Biochemist: The target is an HTH domain-containing protein from Lachnospiraceae: MKGKKYFRVLYMYDQMKAGKVVVTTDAINMFDVDRRTIQRDLNEIRCYLADRKVLDGTVTDMVVYDKSKGGYILKEVA

The starting nanobody, numbered sequentially like the target, is: QVQLQESGGGLVQAGGSLRLSCAASGNIFRIFYSGWYRQAPGKEREFVAGISSRGYTRYADSVKGRFTISRDNAKNTVYLQMNSLKPEDTAVYYCAVRAATPGTPYGAYEYWGQGTQVTVSS

Modelled complex:
């Protein structure tokens, strides 16, 4: 399942928004891209959330790596 | 780790100006957000100004038109230009950033400075 960037970014964001963990190796295999590409996609989500935090002031979430869950999650940060 | 150091605080008369700096040091991959917050004695810390990596800005209503946030990405430094200062601007000013550091996997965290005192006398 080789996806364009907009699909990969939206899909991973939707998964994390739904409370799911994005595991890098699963994303690599699902989208048929390399690790660096997945890391860039996750950083695009981080940029989006930072823009939203500034633009509307109510966004508190960050994309963080959770070691115990072995992947990326959305974490509410004060 | 990322360390933030605020500077530029001090004592100033009402109507005066100060420019705060917040220099980020350490192993920084990318800064996504930088912000200024303040806390006066006996009050809760409040948002003052923020800037995103794409340059969008937001200001608290109480400072809009008087304060300007800006940054220098080459220096990993964010600034707060404070004009037309009032006694009610007296507070400890903190900077905060959301940044990623290098590593596997890439982590992103929120980091805070230790604060710089701004005192505006009548």
């Amino acid at each position: 399942m080789k996806g364009k960037k907009y699909f990969r970014v939206l899909y991973m964001y939707d998964q994390m928004k739904a409370g799911k963990v994005v595991v890098t190796t699963d994303a690599i295999n699902m989208f048929d891209v390399d690790r660096r590409t997945i890391q860039r996609d996750l950083n695009e989500i981080r940029c989006y959330l930072a823009d939203r935090k500034v633009l509307d002031g109510t966004v508190t979430d960050m994309v963080v790596y959770d070691k115990s869950k072995g992947g990326y999650i959305l974490k509410e940060v004060a | 780790q990322v360390q933030l150091q605020e500077s530029g605080g001090g004592l100033v008369q009402a109507g005066g100006s100060l420019r705060l700096s917040c220099a980020a040091s350490g192993n920084i991959f990318r800064i996504f957000y930088s912000g200024w917050y303040r806390q006066a004695p006996g009050k809760e810390r409040e948002f003052v100004a923020g800037i995103s990596s794409r340059g969008y800005t937001r200001y608290a209503d109480s400072v809009k038109g008087r304060f300007t946030i800006s940054r220098d990405n080459a220096k990993n430094t964010v600034y707060l230009q404070m004009n037309s200062l009032k006694p009610e601007d007296t507070a400890v000013y903190y900077c905060a950033v959301r940044a990623a550091t290098p590593g596997t996997p890439y982590g992103a965290y929120e980091y805070w400075g230790q604060g710089t005192q701004v005192t505006v006398s009548s």

Structural biologist: Every structure and binding effect here is computed, not measured.

Biochemist: The first variant puts arginine in place of binder Phe32, leucine for Ile51, methionine for Arg54 and lysine for Tyr106. On the target, Phe32 rests against Asn43, Arg46 and Cys47, Ile51 grazes Val54, Arg54 salt-bridges Glu44 and Asp51, and Tyr106 contacts Gln39, Arg46 and Tyr72. What would you expect?

Structural biologist: Much weaker predicted binding, with no reliable pose. Losing two aromatic rings and the salt bridges together may be too much. The starting design remains our template.

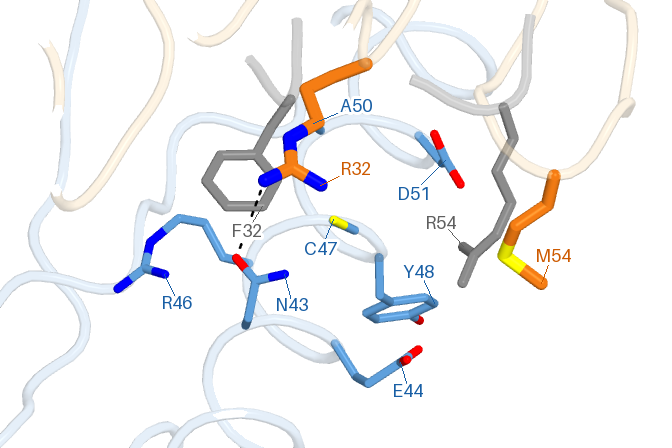
Arginine for Phe32 and methionine for Arg54 near target Glu44, Arg46 and Asp51, with old side chains gray, new ones orange and target residues blue. The close-ups each come from a single predicted structure, whose polar contacts are dashed; the text counts only contacts that most of the models share.

Biochemist: Next come tyrosine in place of Phe32, phenylalanine for Tyr33, and aspartate for both Ser53 and Tyr109. Tyr33 lies against target Lys53 and Val54, while the last two make only glancing contacts. Is binding unaffected?

Structural biologist: Yes, essentially, in the prediction, so the template stays. Both rings keep their partners, and Tyr32 adds a hydrogen bond to target Asn43. The rings seem to matter more than their hydroxyls.

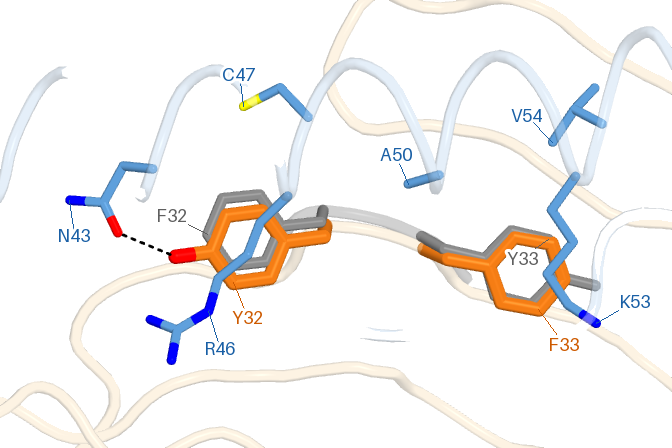
Tyrosine for Phe32 and phenylalanine for Tyr33, with target Asn43, Cys47, Lys53 and Val54.

Biochemist: Take phenylalanine in place of Tyr56, leucine for Arg98 and threonine for Gly107. Tyr56 covers target Asp51, Val54 and Leu55, Arg98 meets Lys53, Asp61 and Met62, and Gly107 brushes Arg46. Does stronger binding result?

Structural biologist: Yes, the model favors it, and this becomes the template. Phe56 keeps the same partners. In CDR3, Leu98 reaches target Val77, and Thr107 lies against Tyr65 and hydrogen-bonds its backbone. That bond and the removal of a positive charge beside Lys53 could both help.

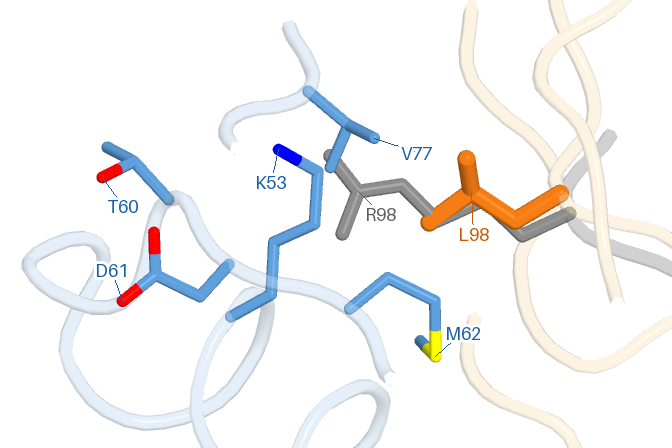
Leucine for Arg98, with target Lys53, Met62 and Val77.

Biochemist: What would you expect from leucine in place of Phe29, aspartate for Tyr106 and tyrosine for Glu110? Phe29 skims target Asn43, Tyr106 hydrogen-bonds Asn43 and Tyr72, and Glu110 contacts Val77 and Ala78.

Structural biologist: Expect weaker binding. Asp106 gains a salt bridge to target Arg46 and Tyr110 a hydrogen bond to Lys53, but Thr107 loses its packing against Tyr65. The new charge pair may be poor compensation for a ring.

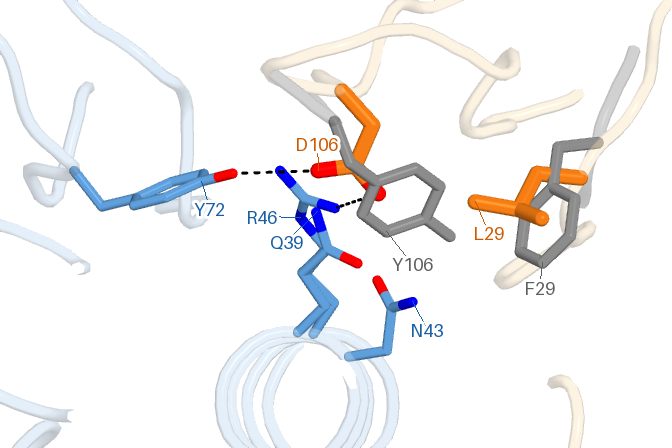
Aspartate for Tyr106 and leucine for Phe29, with target Asn43, Arg46 and Tyr72.

Biochemist: Suppose aspartate in place of Tyr106 comes with threonine for Ser52 and proline for Ala108. Ser52 hydrogen-bonds target Asp51, and Ala108 sits against Arg46. Is binding left unaffected?

Structural biologist: No, it is predicted to drop. Thr52 adds contact with target Ala50 and Pro108 with Met62, while Asp106 again pairs with Arg46. That aspartate is common to both setbacks, which makes it the suspect.

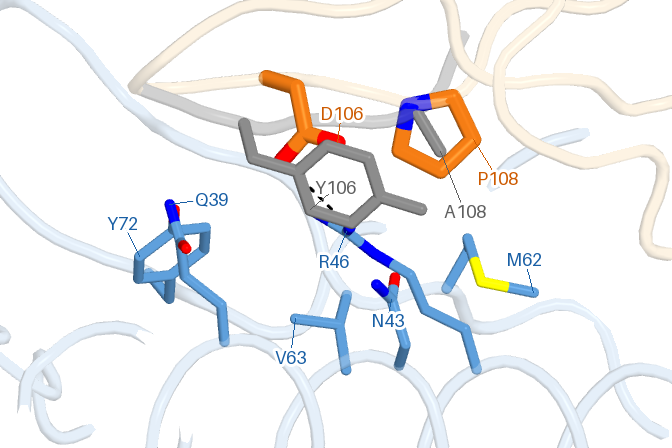
Aspartate for Tyr106 and proline for Ala108, with target Arg46, Met62 and Tyr72.

Biochemist: Do asparagine in place of Phe32, serine for Gly50 and methionine for Phe56 strengthen binding? Both rings lie on one target helix, and Gly50 only just reaches its Val54.

Structural biologist: No, predicted binding weakens sharply. Asn32 hydrogen-bonds target Asn43 but loses Cys47, and Met56 loses Val54. The helix probably suits broad rings better than small polar or flexible side chains.

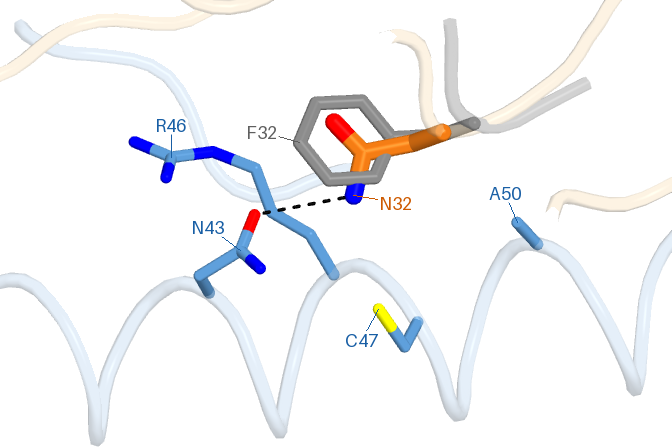
Asparagine for Phe32, with target Asn43, Arg46 and Cys47.

Biochemist: What about lysine in place of Phe56, glutamate for Arg58 and phenylalanine for Tyr106? Arg58 lies along target Val54 and Gly57, next to the patch under Phe56, and Tyr106 hydrogen-bonds Asn43.

Structural biologist: Expect far weaker binding. The model cannot place this variant with confidence. Charged groups may be unwelcome over target Val54 and Leu55, though the lost hydroxyl could also count.

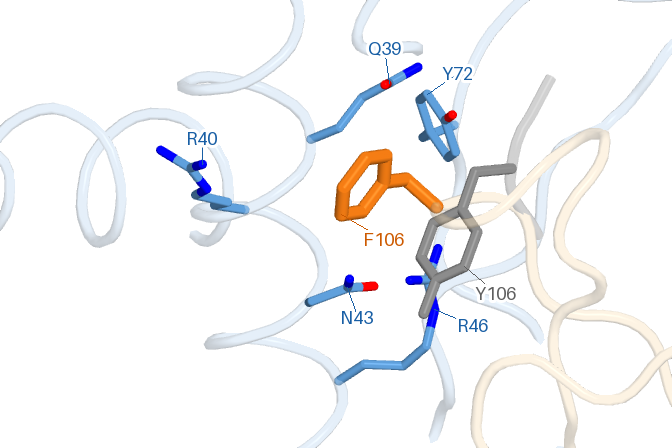
Phenylalanine for Tyr106, with target Asn43, Arg46 and Tyr72.

Biochemist: Now take glycine in place of Phe32, asparagine for Ser53, leucine for Arg58 and tyrosine for Glu110. These span target Cys47, Val54 and Val77, with Ser53 hardly involved. Would binding be unaffected?

Structural biologist: No, the computed drop is large, and no dependable complex emerges. Glycine leaves no side chain to cover target Cys47, a plausible cause among several.

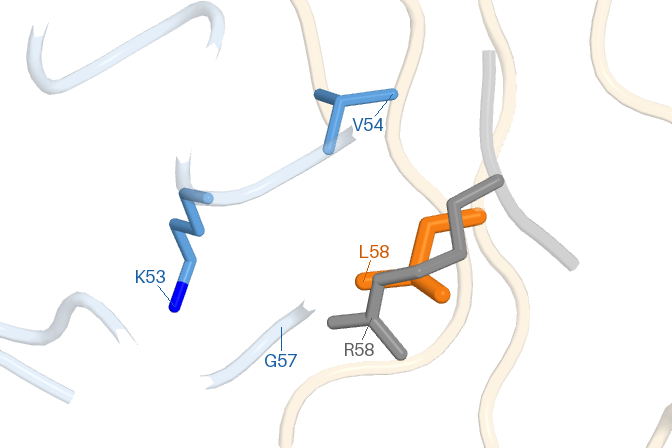
Leucine for Arg58, with target Lys53, Val54 and Gly57.

Biochemist: Consider glutamate in place of Gly103, glycine for Pro105 and aspartate for Thr107. Gly103 has no stable partner, while the others rest on target Tyr65. Does binding get stronger?

Structural biologist: No, it is predicted to be much weaker. Gly105 lets go of the target, and Asp107 trades the backbone hydrogen bond to Tyr65 for a salt bridge with Arg46. I infer that a floppier CDR3 without that bond sits poorly against the strand.

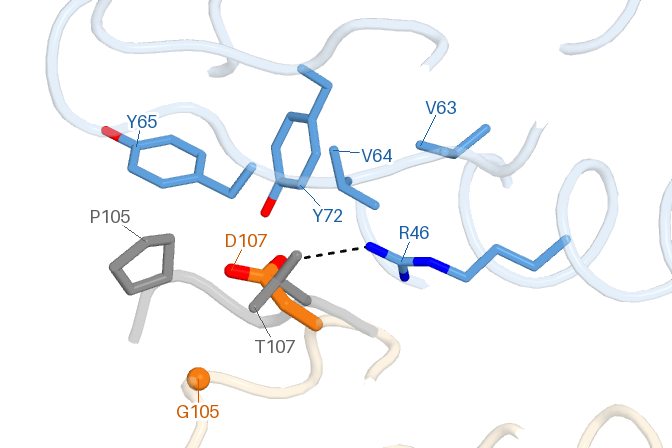
Aspartate for Thr107 and glycine for Pro105, with target Arg46 and Tyr65.

Biochemist: What would you expect from threonine in place of Ser52, leucine for Ala100, proline for Ala108 and tyrosine for Glu110? Ala100 has no lasting contact, and the others meet target Asp51, Arg46 and Val77, respectively.

Structural biologist: Expect stronger binding, making this the template. Thr52 keeps the hydrogen bond to target Asp51 and adds Ala50, Leu100 brushes Asn43 and Arg46, Pro108 reaches Met62, and Tyr110 covers Val77 and Ala78. Extra nonpolar contact probably helps. Three of these substitutions fared worse alongside Asp106, which further implicates that aspartate.

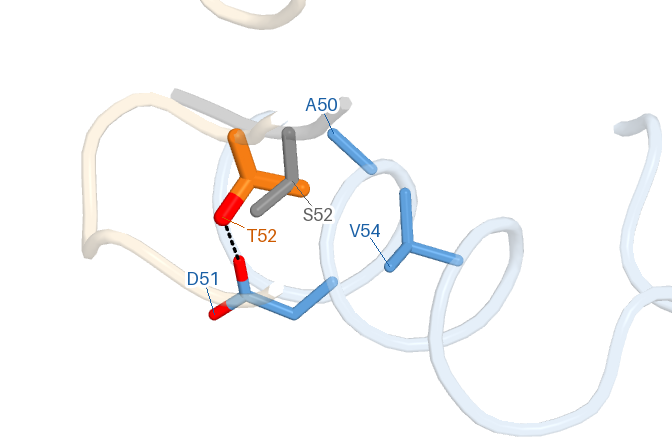
Threonine for Ser52, with target Ala50, Asp51 and Val54.

Biochemist: Next are asparagine in place of Phe32, glycine for Arg54 and tryptophan for Tyr106. The first two hold the target helix around Cys47, and Tyr106 now leans on Tyr65. Is binding unaffected?

Structural biologist: No, predicted binding falls steeply, and the pose becomes uncertain. Stripping both a ring and the salt bridges from the helix could explain that, so tryptophan cannot be judged separately.

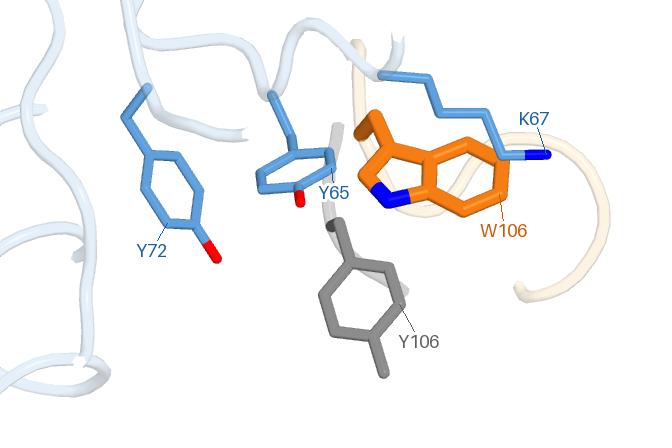
Tryptophan for Tyr106, with target Tyr65, Lys67 and Tyr72.

Biochemist: Take leucine in place of Arg30, aspartate for Ser53, and lysine for both Thr52 and Arg54. The first two skim target Cys47, and the others bond to Asp51. Does this strengthen binding?

Structural biologist: No, the model has it far weaker and finds no convincing arrangement. Lysine may be too long for position 52, and at 54 it keeps the charge without arginine's forked hydrogen-bonding group.

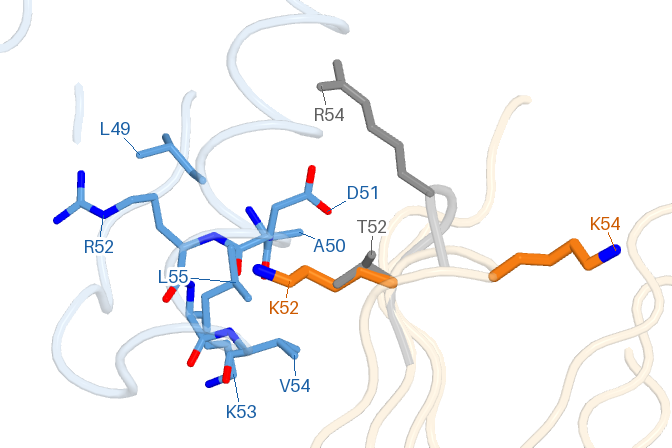
Lysine for Thr52 and Arg54, laid onto the template's pose near target Ala50, Asp51 and Val54.

Biochemist: What would leucine in place of Phe32, arginine for Tyr33 and methionine for Tyr110 do? Those rings cover target Asn43, Arg46 and Cys47, then Val54, then Val77 and Ala78.

Structural biologist: Expect weaker binding. Leu32 gives up target Asn43 for Met62, Arg33 contacts Ala50, Lys53 and Val54 and bonds to Ala78, and Met110 only grazes Ala78. The new contacts apparently cannot replace three aromatic faces.

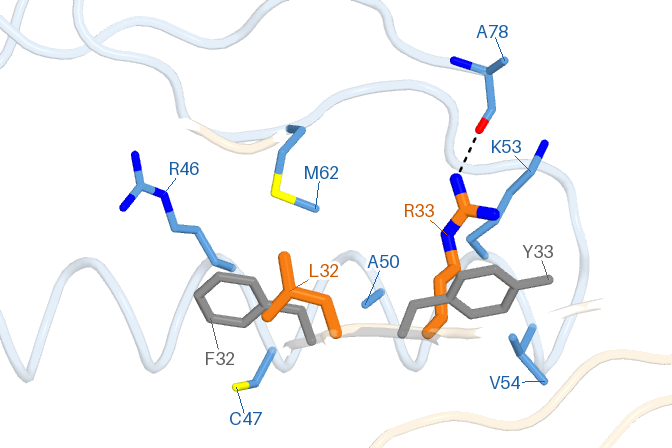
Leucine for Phe32 and arginine for Tyr33, with target Cys47, Lys53, Met62 and Ala78.

Biochemist: Suppose we have lysine in place of Tyr33, valine for Arg58, proline for Leu98 and isoleucine for Tyr106. The first two hold target Val54, Leu98 skims Met62 and Val77, and Tyr106 meets Arg46 and Tyr65. Is binding unchanged?

Structural biologist: No, a large loss is predicted, without a trustworthy pose. Both contacts with target Val54 are altered, and proline may distort the base of CDR3.

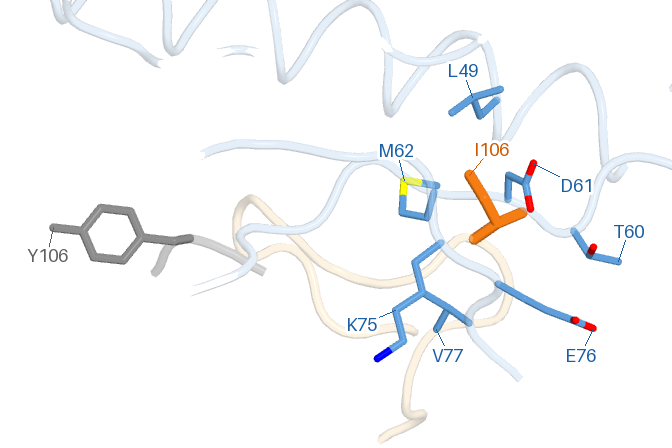
Isoleucine for Tyr106, laid onto the template's pose, with target Asp61, Met62 and Val77.

Biochemist: Do isoleucine in place of Leu98, glutamate for Gly103 and serine for Thr104 strengthen binding? Only Leu98 reaches the target, lightly, at Met62 and Val77.

Structural biologist: Yes, stronger binding is predicted, and this is the new template. Ile98 settles against target Lys53 and Val77, Tyr109 gains contact with Ala78, and Tyr110 pairs with that residue backbone to backbone. Isoleucine's branching may fit better, though Glu103 and Ser104, still without steady partners, could act through loop shape.

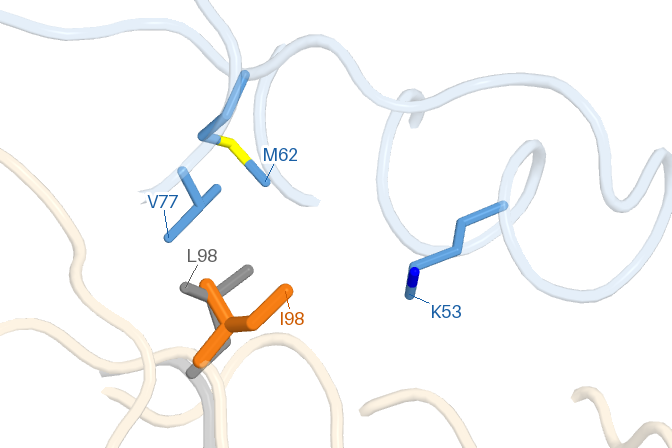
Isoleucine for Leu98, with target Lys53, Met62 and Val77.

Biochemist: What would you expect from tyrosine in place of Phe32, leucine for Arg54 and phenylalanine for Tyr106? Phe32 still covers target Cys47, Arg54 bridges Glu44 and Asp51, and Tyr106 rests on Tyr65.

Structural biologist: Expect much weaker binding. Both rings keep their contacts, but Leu54 merely leans on target Asp51. Since Tyr32 appears in an earlier neutral variant, the lost salt bridges are the likeliest cause.

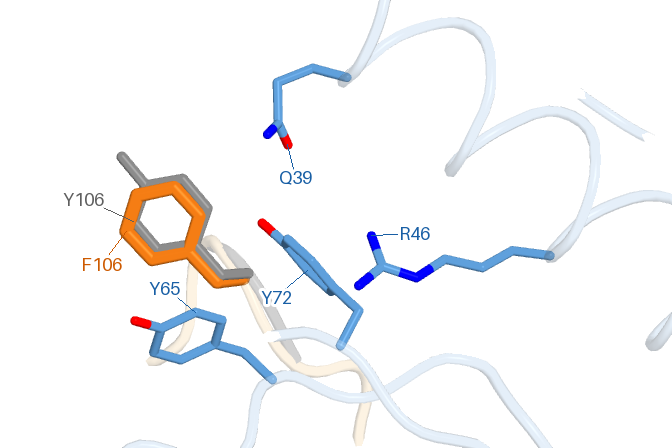
Phenylalanine for Tyr106, with target Arg46, Tyr65 and Tyr72.

Biochemist: Now take leucine in place of both Phe56 and Arg58, and glycine for both Thr57 and Leu100. The first three gather around target Asp51, Val54 and Leu55, while Leu100 brushes Asn43 and Arg46. Is binding unaffected?

Structural biologist: No, computed binding drops heavily, and the docking is unresolved. Leucine may lack the breadth and reach needed at the helix end, and glycine may loosen the loops.

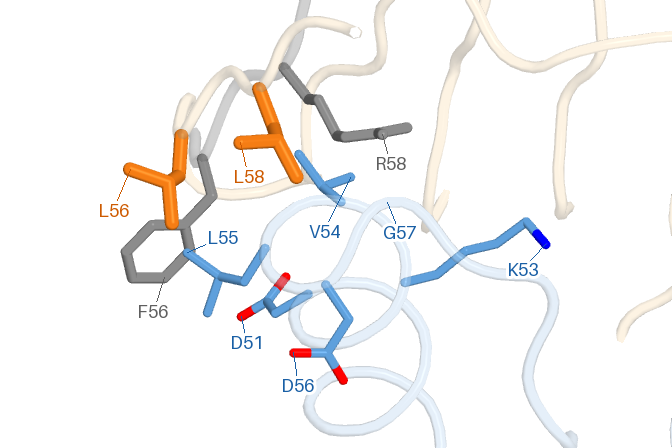
Leucine for Arg58 and Phe56, with target Asp51, Val54 and Leu55.

Biochemist: Do isoleucine in place of Thr107, serine for Tyr109 and valine for Tyr110 bring stronger binding? Thr107 hydrogen-bonds the backbone of target Tyr65, Tyr109 contacts Ala78, and Tyr110 engages Lys53, Val77 and Ala78.

Structural biologist: No, predicted binding is far weaker. Ile107 touches target Val64 but has no hydroxyl for that bond, Ser109 disengages, and Val110 scarcely reaches Ala78. CDR3 probably loses its hold on both the strand and the C-terminus.

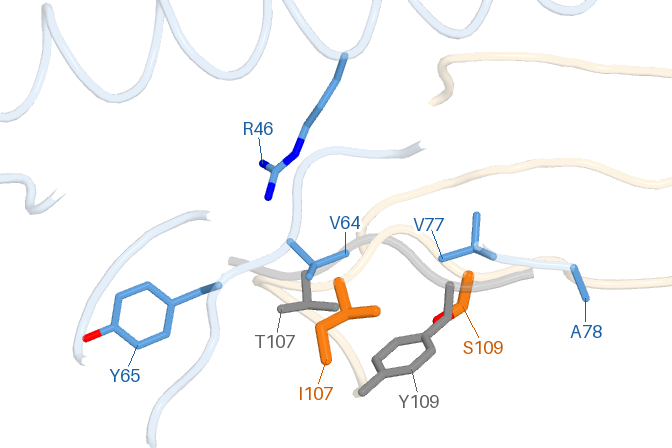
Isoleucine for Thr107 and serine for Tyr109, with target Val64, Tyr65 and Ala78.

Biochemist: Which design is best overall?

Structural biologist: The template carrying Ile98, with a confidently modelled interface and far better predicted binding than the start: QVQLQESGGGLVQAGGSLRLSCAASGNIFRIFYSGWYRQAPGKEREFVAGITSRGFTRYADSVKGRFTISRDNAKNTVYLQMNSLKPEDTAVYYCAVIALTPESPYTPYYYWGQGTQVTVSS

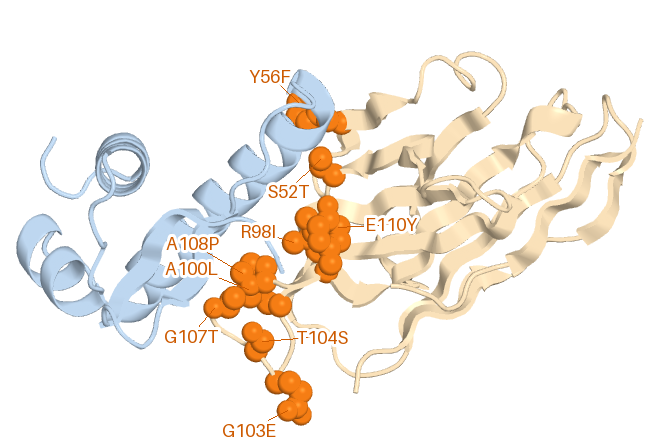
The final complex, with the target pale blue, the binder pale orange and side chains that differ from the start as orange spheres.

Biochemist: So what does this target want from a binder?

Structural biologist: Along the target helix from Asn43 to Leu55, the predictions favor aromatic rings at binder positions 32, 33 and 56, a small hydroxyl side chain at 52 for Asp51, arginine at 54 for Glu44 and Asp51, and arginine at 58 over Val54. In CDR3, they favor isoleucine at 98 against Val77, tyrosine at 106 and threonine at 107 against Tyr65, proline at 108 by Met62, and tyrosines at 109 and 110 on the target's C-terminus.

Because the substitutions come in groups, each preference is an inference. Still, the predictions argue against replacing either arginine, swapping the contacting rings for small or charged residues, or giving up Tyr106 or Thr107 for a salt bridge to target Arg46.